Designing a minibinder against a bacterial N-acetyltransferase

The target, an N-acetyltransferase from Alphaproteobacteria: MIHQGGANVLFDTVAVPEDMDRVRDLVTRSGNFTPEEVEMAVELVEARLTMGDKSGYFFLFSREPSGQLSGYACYGPITATDGRFDFYWLVVVPKLQGSGLGQRLQEAAEAAMKHAGAKRIYLETSSTPGYLRARGFYAKTGYHIQCILEDYYRAGDDNLIYMKSLSE

The starting binder, 86 residues long: SIDRKLEIVERLDEFLQERFGGSDDEEVQEELRVISAWAELIRRRYRRLRRDPSSSRLYRFFAMGFRFFLRQVLEQLQLVREAERR

Predicted starting complex, target first:
Amino acid sequence: MIHQGGANVLFDTVAVPEDMDRVRDLVTRSGNFTPEEVEMAVELVEARLTMGDKSGYFFLFSREPSGQLSGYACYGPITATDGRFDFYWLVVVPKLQGSGLGQRLQEAAEAAMKHAGAKRIYLETSSTPGYLRARGFYAKTGYHIQCILEDYYRAGDDNLIYMKSLSE
Amino acid sequence: SIDRKLEIVERLDEFLQERFGGSDDEEVQEELRVISAWAELIRRRYRRLRRDPSSSRLYRFFAMGFRFFLRQVLEQLQLVREAERR
């Protein structure tokens, strides 16, 4: 295994007000998101802080000892379903990309969802080339395409719905 | 369209506030607050999507917020219906 070097990190499920700026900084620095998408990521944290569990957004933060983020995941239950959850967001700080932290965050989030009663996890991505790396990651970690909504976002941009089963 | 969905959100929020905003029932008032909070979030998401219309991610969150809002409206109507039967 390639040794990536990195900070000592801790997984934490509790959002604090400072996490709005920490998420903004992390998502901006990742370079994969437009400014409006960055603010959407911050809004999910704001919703959690404001409404708690009623926001439908649950978090797993990877923190350096300083409290700064090395990464995070966001997920939540799909209302009116039997143990179906959405996996909304996963970001890792650039210096730790390729270190395995993304997979560890994903596995920890999946374990948290399973503990909360999840039977299936869904995630959505685009069919366009800009999402190819994300699609490859999901396939390697046990997600399968469940549904393709053709031209969902616009012509030539399908919604690919992936699913992972946690129970049989 | 997203324009029509936002219009629906705004009209339903206004209707529920006008029709049930005077209720003494704490559960009804709490659900009205949640509904209005989501209407505001959907309005923000609409504006983000208008400024970045090619983002599949923003479209996804707008659509999810809209579906959740409709669910909350249905729950509110059921709460009122049950309260009126008492």

The site included an acidic helical stretch of the target (E36, E37, E39, E43, E46), nonpolar side chains such as M40, L44 and M51, and the aromatic residues Y57, Y88, W89, Y152 and Y153. The binder met it with its second and third helices and the loop between them. Everything said here about structures and binding comes from computation, not measurement.

Each round introduced mutations into the best design so far, called the template. Mutated residues always belong to the binder, and the partners named for them belong to the target.

Round 1 combined L58->S and R60->P in helix 3. L58 had packed against the target's E36, E37 and M40, and R60 had formed a salt bridge with E124. The variant was predicted to bind much more weakly. S58 only grazed M40, while P60 lay against Y152. Serine probably left a gap, and proline, which lacks a backbone NH, may have strained the helix.

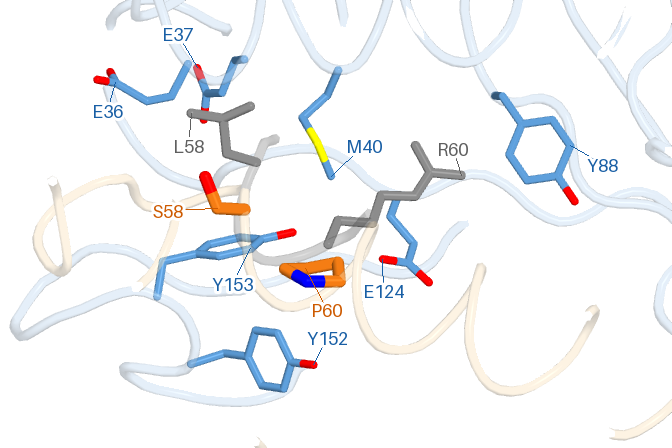
L58->S and R60->P near target E36, E37, M40, E124 and Y152, with old side chains gray, new ones orange and target residues blue. The close-ups each come from a single predicted structure, whose polar contacts are dashed; only those that persist from model to model count as bonds in the text.

Round 2 made R48->L, F61->M and F66->E. R48 had paired with the target's E43 and lain along E36, E39 and M40. F61 had sat among M40, L44, Y88 and W89, and F66 had no steady partner. The prediction was for weaker binding. L48 kept the packing without the salt bridge, and M61 exchanged W89 for Y57. E66 made no steady contact either, but its charge could have disturbed the binder's own fold.

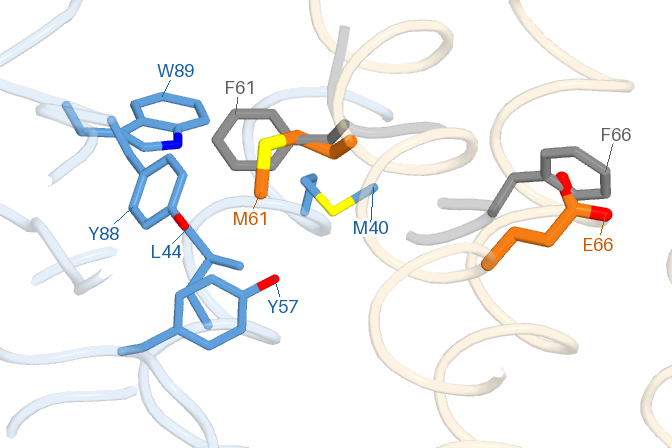
F61->M and F66->E, with target M40, L44, Y57, Y88 and W89.

In round 3 the mutations were A37->S, S56->G and R57->Y. A37 had brushed the target's M51, S56 had touched Y153 and hydrogen-bonded to D157, and R57 had rested on F33 and W89. This design was predicted to bind more weakly. Y57 of the binder kept its predecessor's partners and added E37, but S37 lost M51 and G56 lost the hydrogen bond. Glycine may also have loosened the start of helix 3.

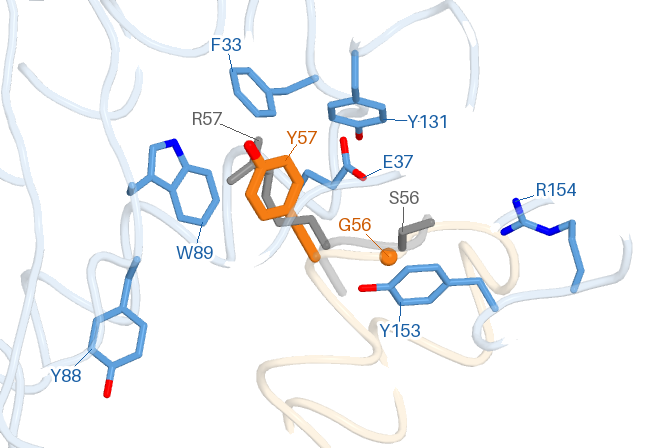
R57->Y and S56->G beside target F33, E37, W89 and Y153.

Round 4 brought E31->D, Y59->Q and Q72->L. E31 had only just reached the target's K54, Y59 had packed against Y152 and Y153, and Q72 had no steady contact. Predicted to bind more tightly, this variant became the template. D31 formed a salt bridge with K54, and the binder's V34, A37 and F68 settled against the target's K54, M51 and S55, respectively. Q59 barely met Y152, and L72 had no steady partner. The shorter acid may have seated helix 2 better, although no mutation could be credited separately.

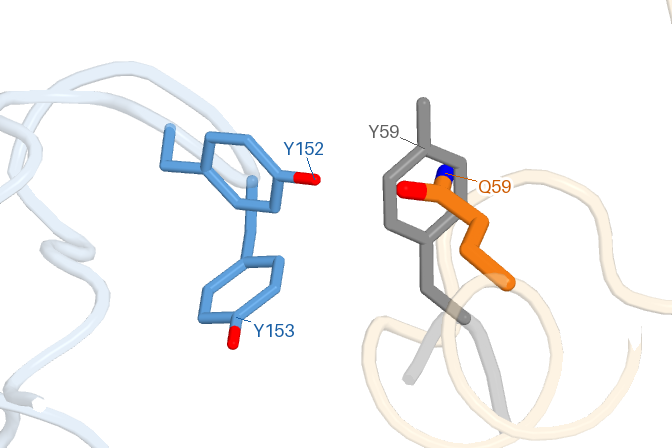
Y59->Q beside target Y152 and Y153.

Round 5 tried E30->Q and D31->G. E30 had grazed the target's K54, the salt-bridge partner of D31. Binding was predicted to be weaker. Neither new residue held a steady contact, and the binder's F68 slipped off the target's S55 and G56. This suggested that negative charge near K54 was useful, though glycine could also have destabilized the helix.

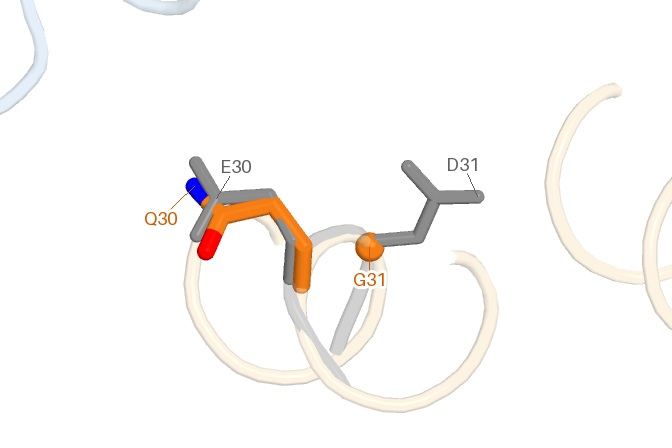
E30->Q and D31->G, with the old binder laid onto the new pose and no target residue close enough to be drawn.

Round 6 combined R48->L, Q59->Y and M64->Q. In this template R48 bridged to the target's E36 and E43, Q59 skimmed Y152, and M64 packed on Y88. The variant was predicted to bind about as tightly as before, and the template stayed. L48 lay on E36, E39 and M40, Y59 regained Y152 and Y153, and Q64 kept Y88 while hydrogen-bonding to Y57. Either the salt bridges mattered little, or the new contacts made up for them.

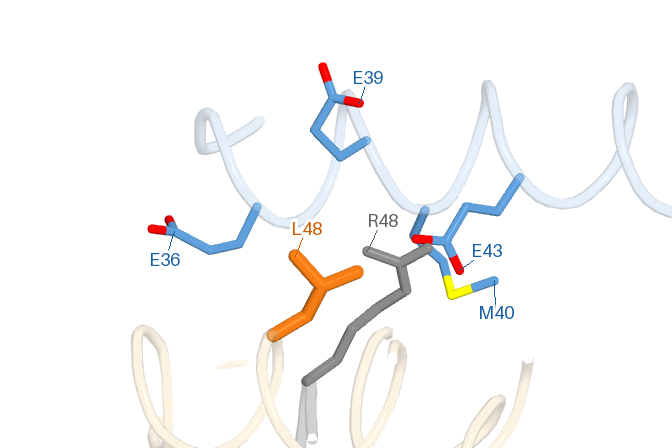
R48->L with target E36, E39, M40 and E43.

Round 7 paired V34->T with L58->M. V34 had packed against the target's M51 and K54, and L58 against E36, E37 and M40. The pair was predicted to bind much more weakly. T34 lost M51, M58 lost E36, and the binder's R48 and F68 also shed contacts. Both mutations look conservative, but threonine puts a hydroxyl where valine has a methyl, and methionine is unbranched and more flexible than leucine. Close nonpolar fit probably mattered at one or both positions.

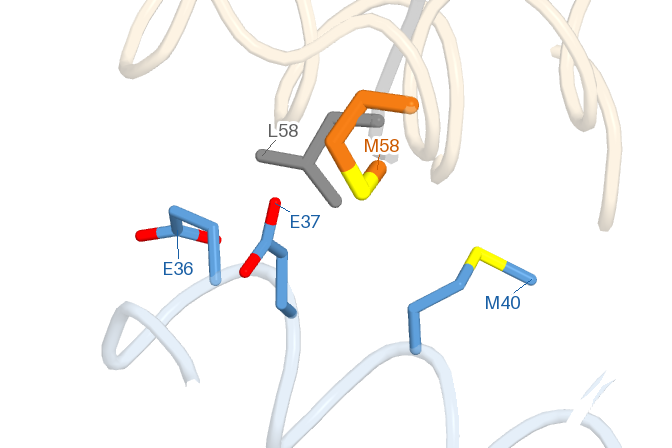
L58->M against target E36, E37 and M40.

The mutations of round 8 were R45->A, Q59->R and F61->N. R45 had packed on the target's M40, paired with E43 and hydrogen-bonded to Y57. Q59 had grazed Y152, and F61 had filled the space among M40, L44, Y88 and W89. Much weaker binding was predicted. A45 had no steady partner, and R59 still only grazed Y152. N61 touched M40 and hydrogen-bonded to Y57 but lost the rest of the pocket. Removing two large, well-connected side chains was the likely cost.

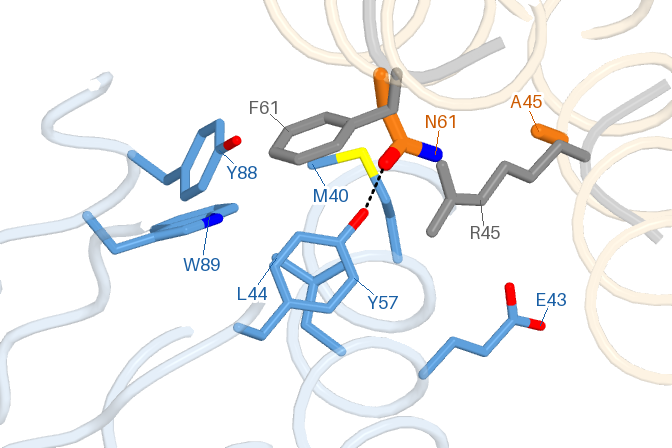
F61->N and R45->A among target M40, E43, L44, Y57, Y88 and W89.

Round 9 made R45->I, R48->A and L58->Q. Both arginines had formed salt bridges with the target's E43, and all three residues had touched M40. The design was predicted to bind much more weakly. It could not be placed reliably on the target, so its contacts were unknown. Losing both positive charges and the leucine plausibly left little to hold the acidic helix.

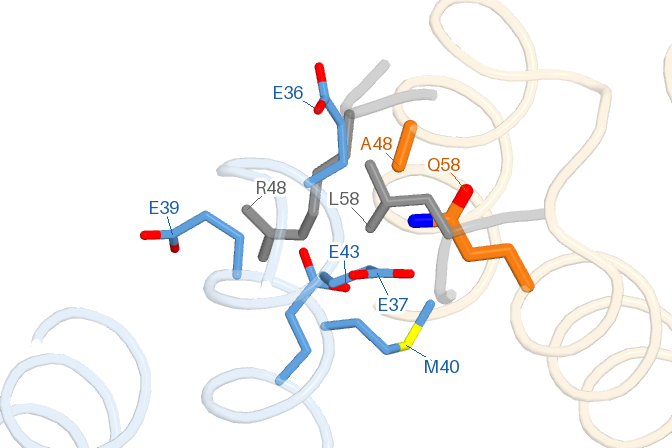
L58->Q and R48->A, with target E36, E37, E39, M40 and E43.

In round 10 came L41->K, S54->Y and F61->Y. L41 had rested on the target's E43, S54 had lightly touched R154, and F61 had occupied the pocket by Y88 and W89. Binding was predicted to be far weaker, and the binder's position was uncertain. A hydroxyl might have been hard to bury in that pocket, but without trustworthy contacts the other mutations remained equally suspect.

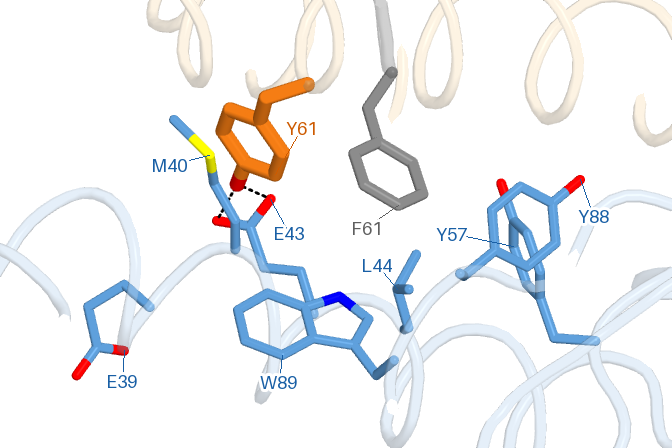
F61->Y with target M40, L44, Y57, Y88 and W89.

Round 11 tested R44->E and L58->A. R44 had formed a salt bridge with the target's E46, and L58 had covered E36, E37 and M40. This variant was predicted to bind much more weakly, with no dependable binding geometry. Glutamate would be expected to repel E46, and alanine is probably too small to replace the leucine's packing.

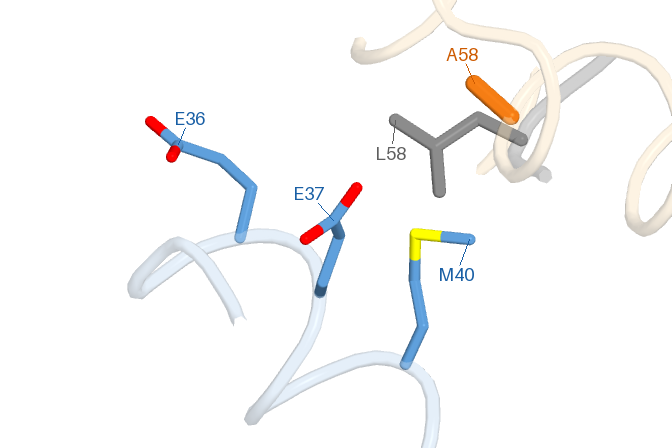
L58->A beside target E36, E37 and M40.

Round 12 introduced L41->I, R48->L and M64->P. L41 had touched the target's E43, R48 had bridged to E36 and E43, and M64 had lain on Y88. The prediction was for much weaker binding. I41 kept E43 and added A47, L48 packed without salt bridges, and P64 had no steady contact. Since round 6 had tolerated both leucine at 48 and glutamine at 64, a proline distorting helix 3 was the likeliest cause.

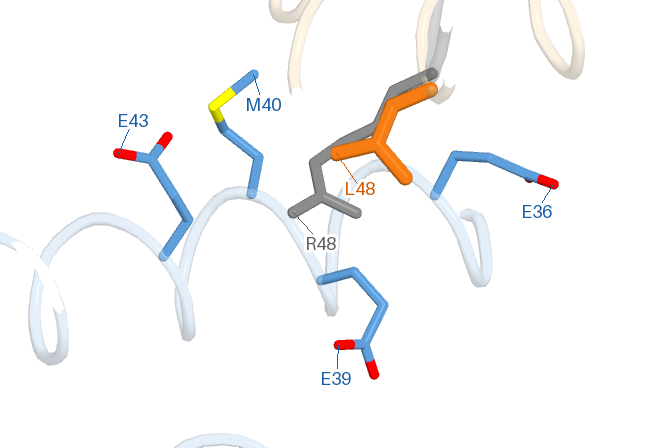
R48->L facing target E36, E39, M40 and E43.

Round 13 combined V34->A, A37->G and D52->H. V34 and A37 had both packed on the target's M51. D52, in the loop, had hydrogen-bonded to T34 and touched E36, while lying close to the like charge of E37. The combination was predicted to bind far more weakly. A34 kept only K54, G37 hardly reached M51, and H52 kept only E36. The binder's R45 also lost its salt bridge to E43. Any relief of repulsion was apparently outweighed by the lost packing and polar contacts.

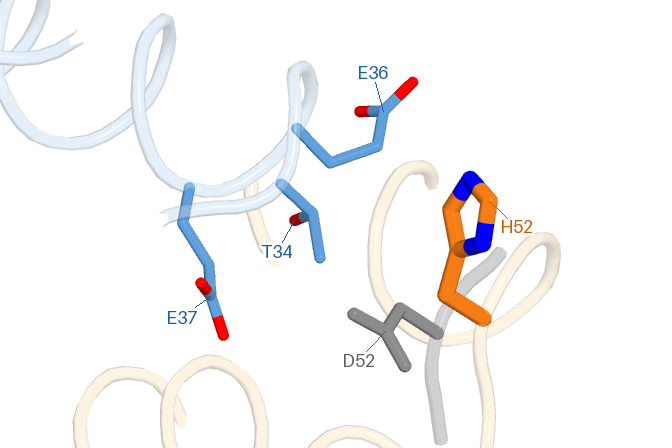
D52->H near target T34, E36 and E37.

Round 14 made A37->V and R60->N. A37 had packed on the target's M51, and R60 had formed salt bridges with D86 and E124. The variant was predicted to bind more tightly and became the new template. V37 reached T50 as well as M51, while N60 packed against Y153 and hydrogen-bonded to it. Valine may have filled spare room, and a short amide may have suited position 60 better than a long, flexible arginine. Their shares could not be separated.

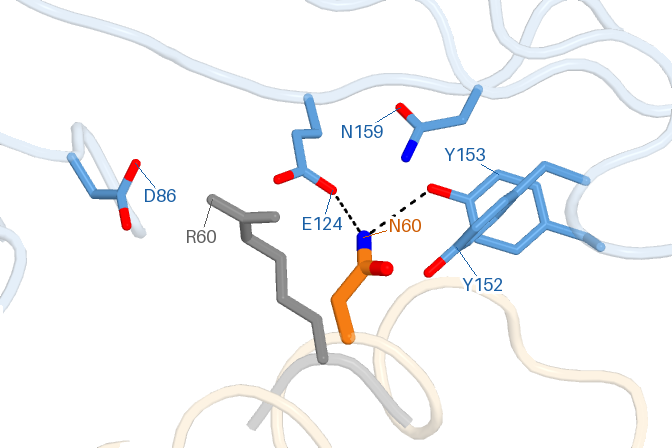
R60->N among target D86, E124, Y152, Y153 and N159.

Round 15 paired W38->Q with L41->I. W38 had packed against the target's M51 and Y57, and L41 against E43. Weaker binding was predicted. Q38 kept M51 but lost Y57, and I41 made only glancing contact with E43, A47 and M51. Glutamine probably could not replace the broad nonpolar face of tryptophan, though the isoleucine may have contributed.

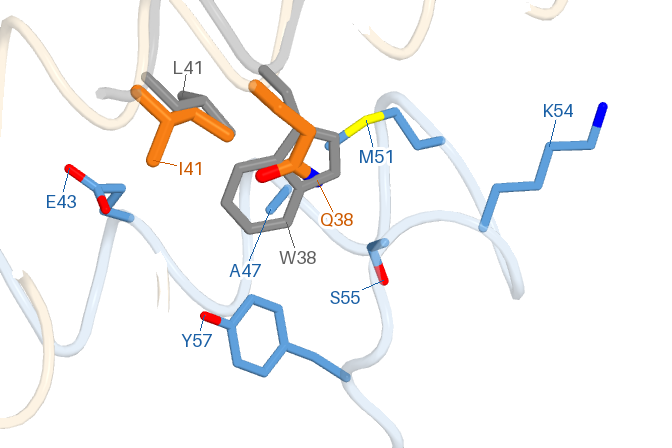
W38->Q and L41->I with target E43, A47, M51 and Y57.

Round 16 tried W38->Q, R48->L and F68->E. W38 had lain on the target's M51 and Y57, R48 had paired with E43, and F68 had packed on G56 and T79. This design was predicted to bind much more weakly. Q38 and E68 barely reached M51 and T79, respectively, and L48 packed without a salt bridge. The binder's D31 also lost the target's K54. Replacing two aromatic rings with polar groups probably loosened this end of the interface.

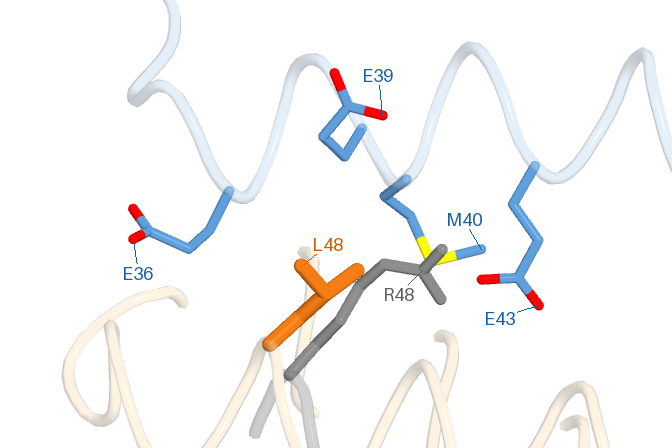
R48->L alongside target E36, E39, M40 and E43.

In round 17 the mutations were R48->L, Q59->Y and N60->R. R48 had bridged to the target's E43, Q59 had brushed Y153 and R154, and N60 had hydrogen-bonded to Y153. Binding was predicted to be weaker. L48 again lacked the salt bridge, Y59 only skimmed Y152, and R60 touched E124 without forming a salt bridge. The first two mutations had been tolerated in round 6, which pointed to the loss of N60, although the template and accompanying mutation differed.

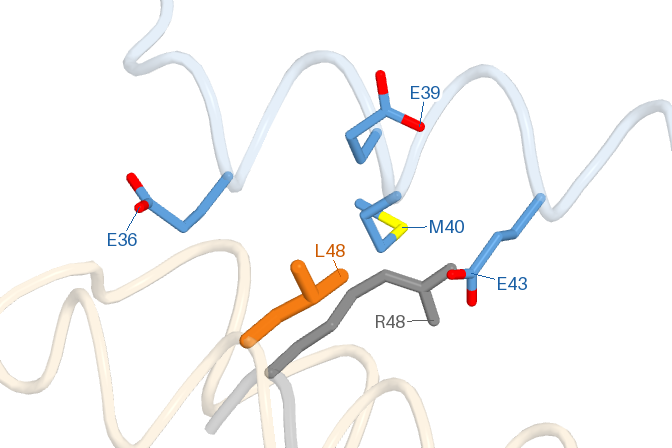
R48->L in front of target E36, E39, M40 and E43.

Round 18 made D13->N, F61->M and R86->Q. D13 and R86 had no steady partners, while F61 sat among the target's M40, L44, Y88 and W89. The variant was predicted to bind about as tightly as the template, which was kept. M61 exchanged W89 for Y57, as in round 2. A large nonpolar side chain thus seemed sufficient here, hinting that the loss in round 2 owed more to F66->E or R48->L.

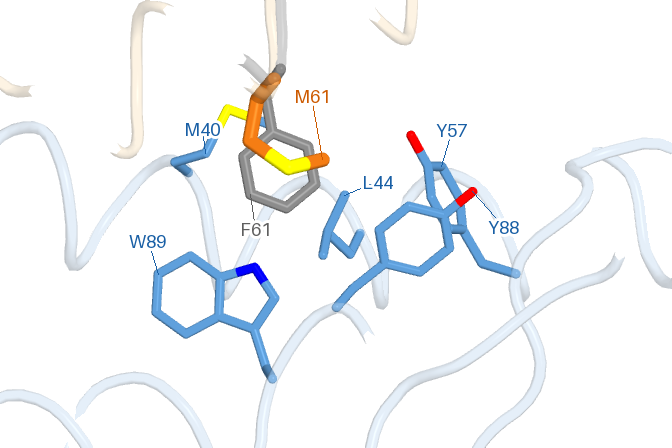
F61->M among target M40, L44, Y57, Y88 and W89.

The best design was the template from round 14, carrying E31->D, A37->V, Y59->Q, R60->N and Q72->L. It was predicted to bind much more tightly than the starting binder, with a confidently modelled interface.

Its sequence: SIDRKLEIVERLDEFLQERFGGSDDEEVQEDLRVISVWAELIRRRYRRLRRDPSSSRLQNFFAMGFRFFLRLVLEQLQLVREAERR

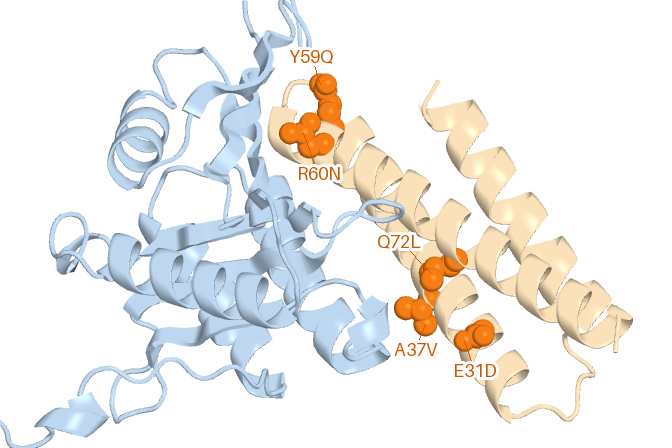
The final complex, with the target pale blue, the binder pale orange and side chains that differ from the start shown as orange spheres.

Because mutations always came in groups, the preferences of single positions remained inferences. The predictions favored nonpolar packing at the center: leucine at binder position 58 against the target's E36, E37 and M40, and phenylalanine or methionine at 61 against M40, L44 and Y88. Every variant that replaced L58 was predicted to bind much more weakly. Around the target's M51 they favored the binder's V34, V37 and W38, with F68 packing on the target's G56 and T79.

Around this packing, the predictions favored matched polar groups. The binder's R44 and R45 faced the target's E46 and E43, and R48 also paired with E43 but seemed more replaceable. Aspartate at 31 met the target's K54, D52 and S56 hydrogen-bonded to the target's T34 and D157, and asparagine at 60 engaged Y153. The predictions disfavored proline or glycine in the contacting helices, smaller or more polar residues at the main packing positions, and an acid opposite the target's E46.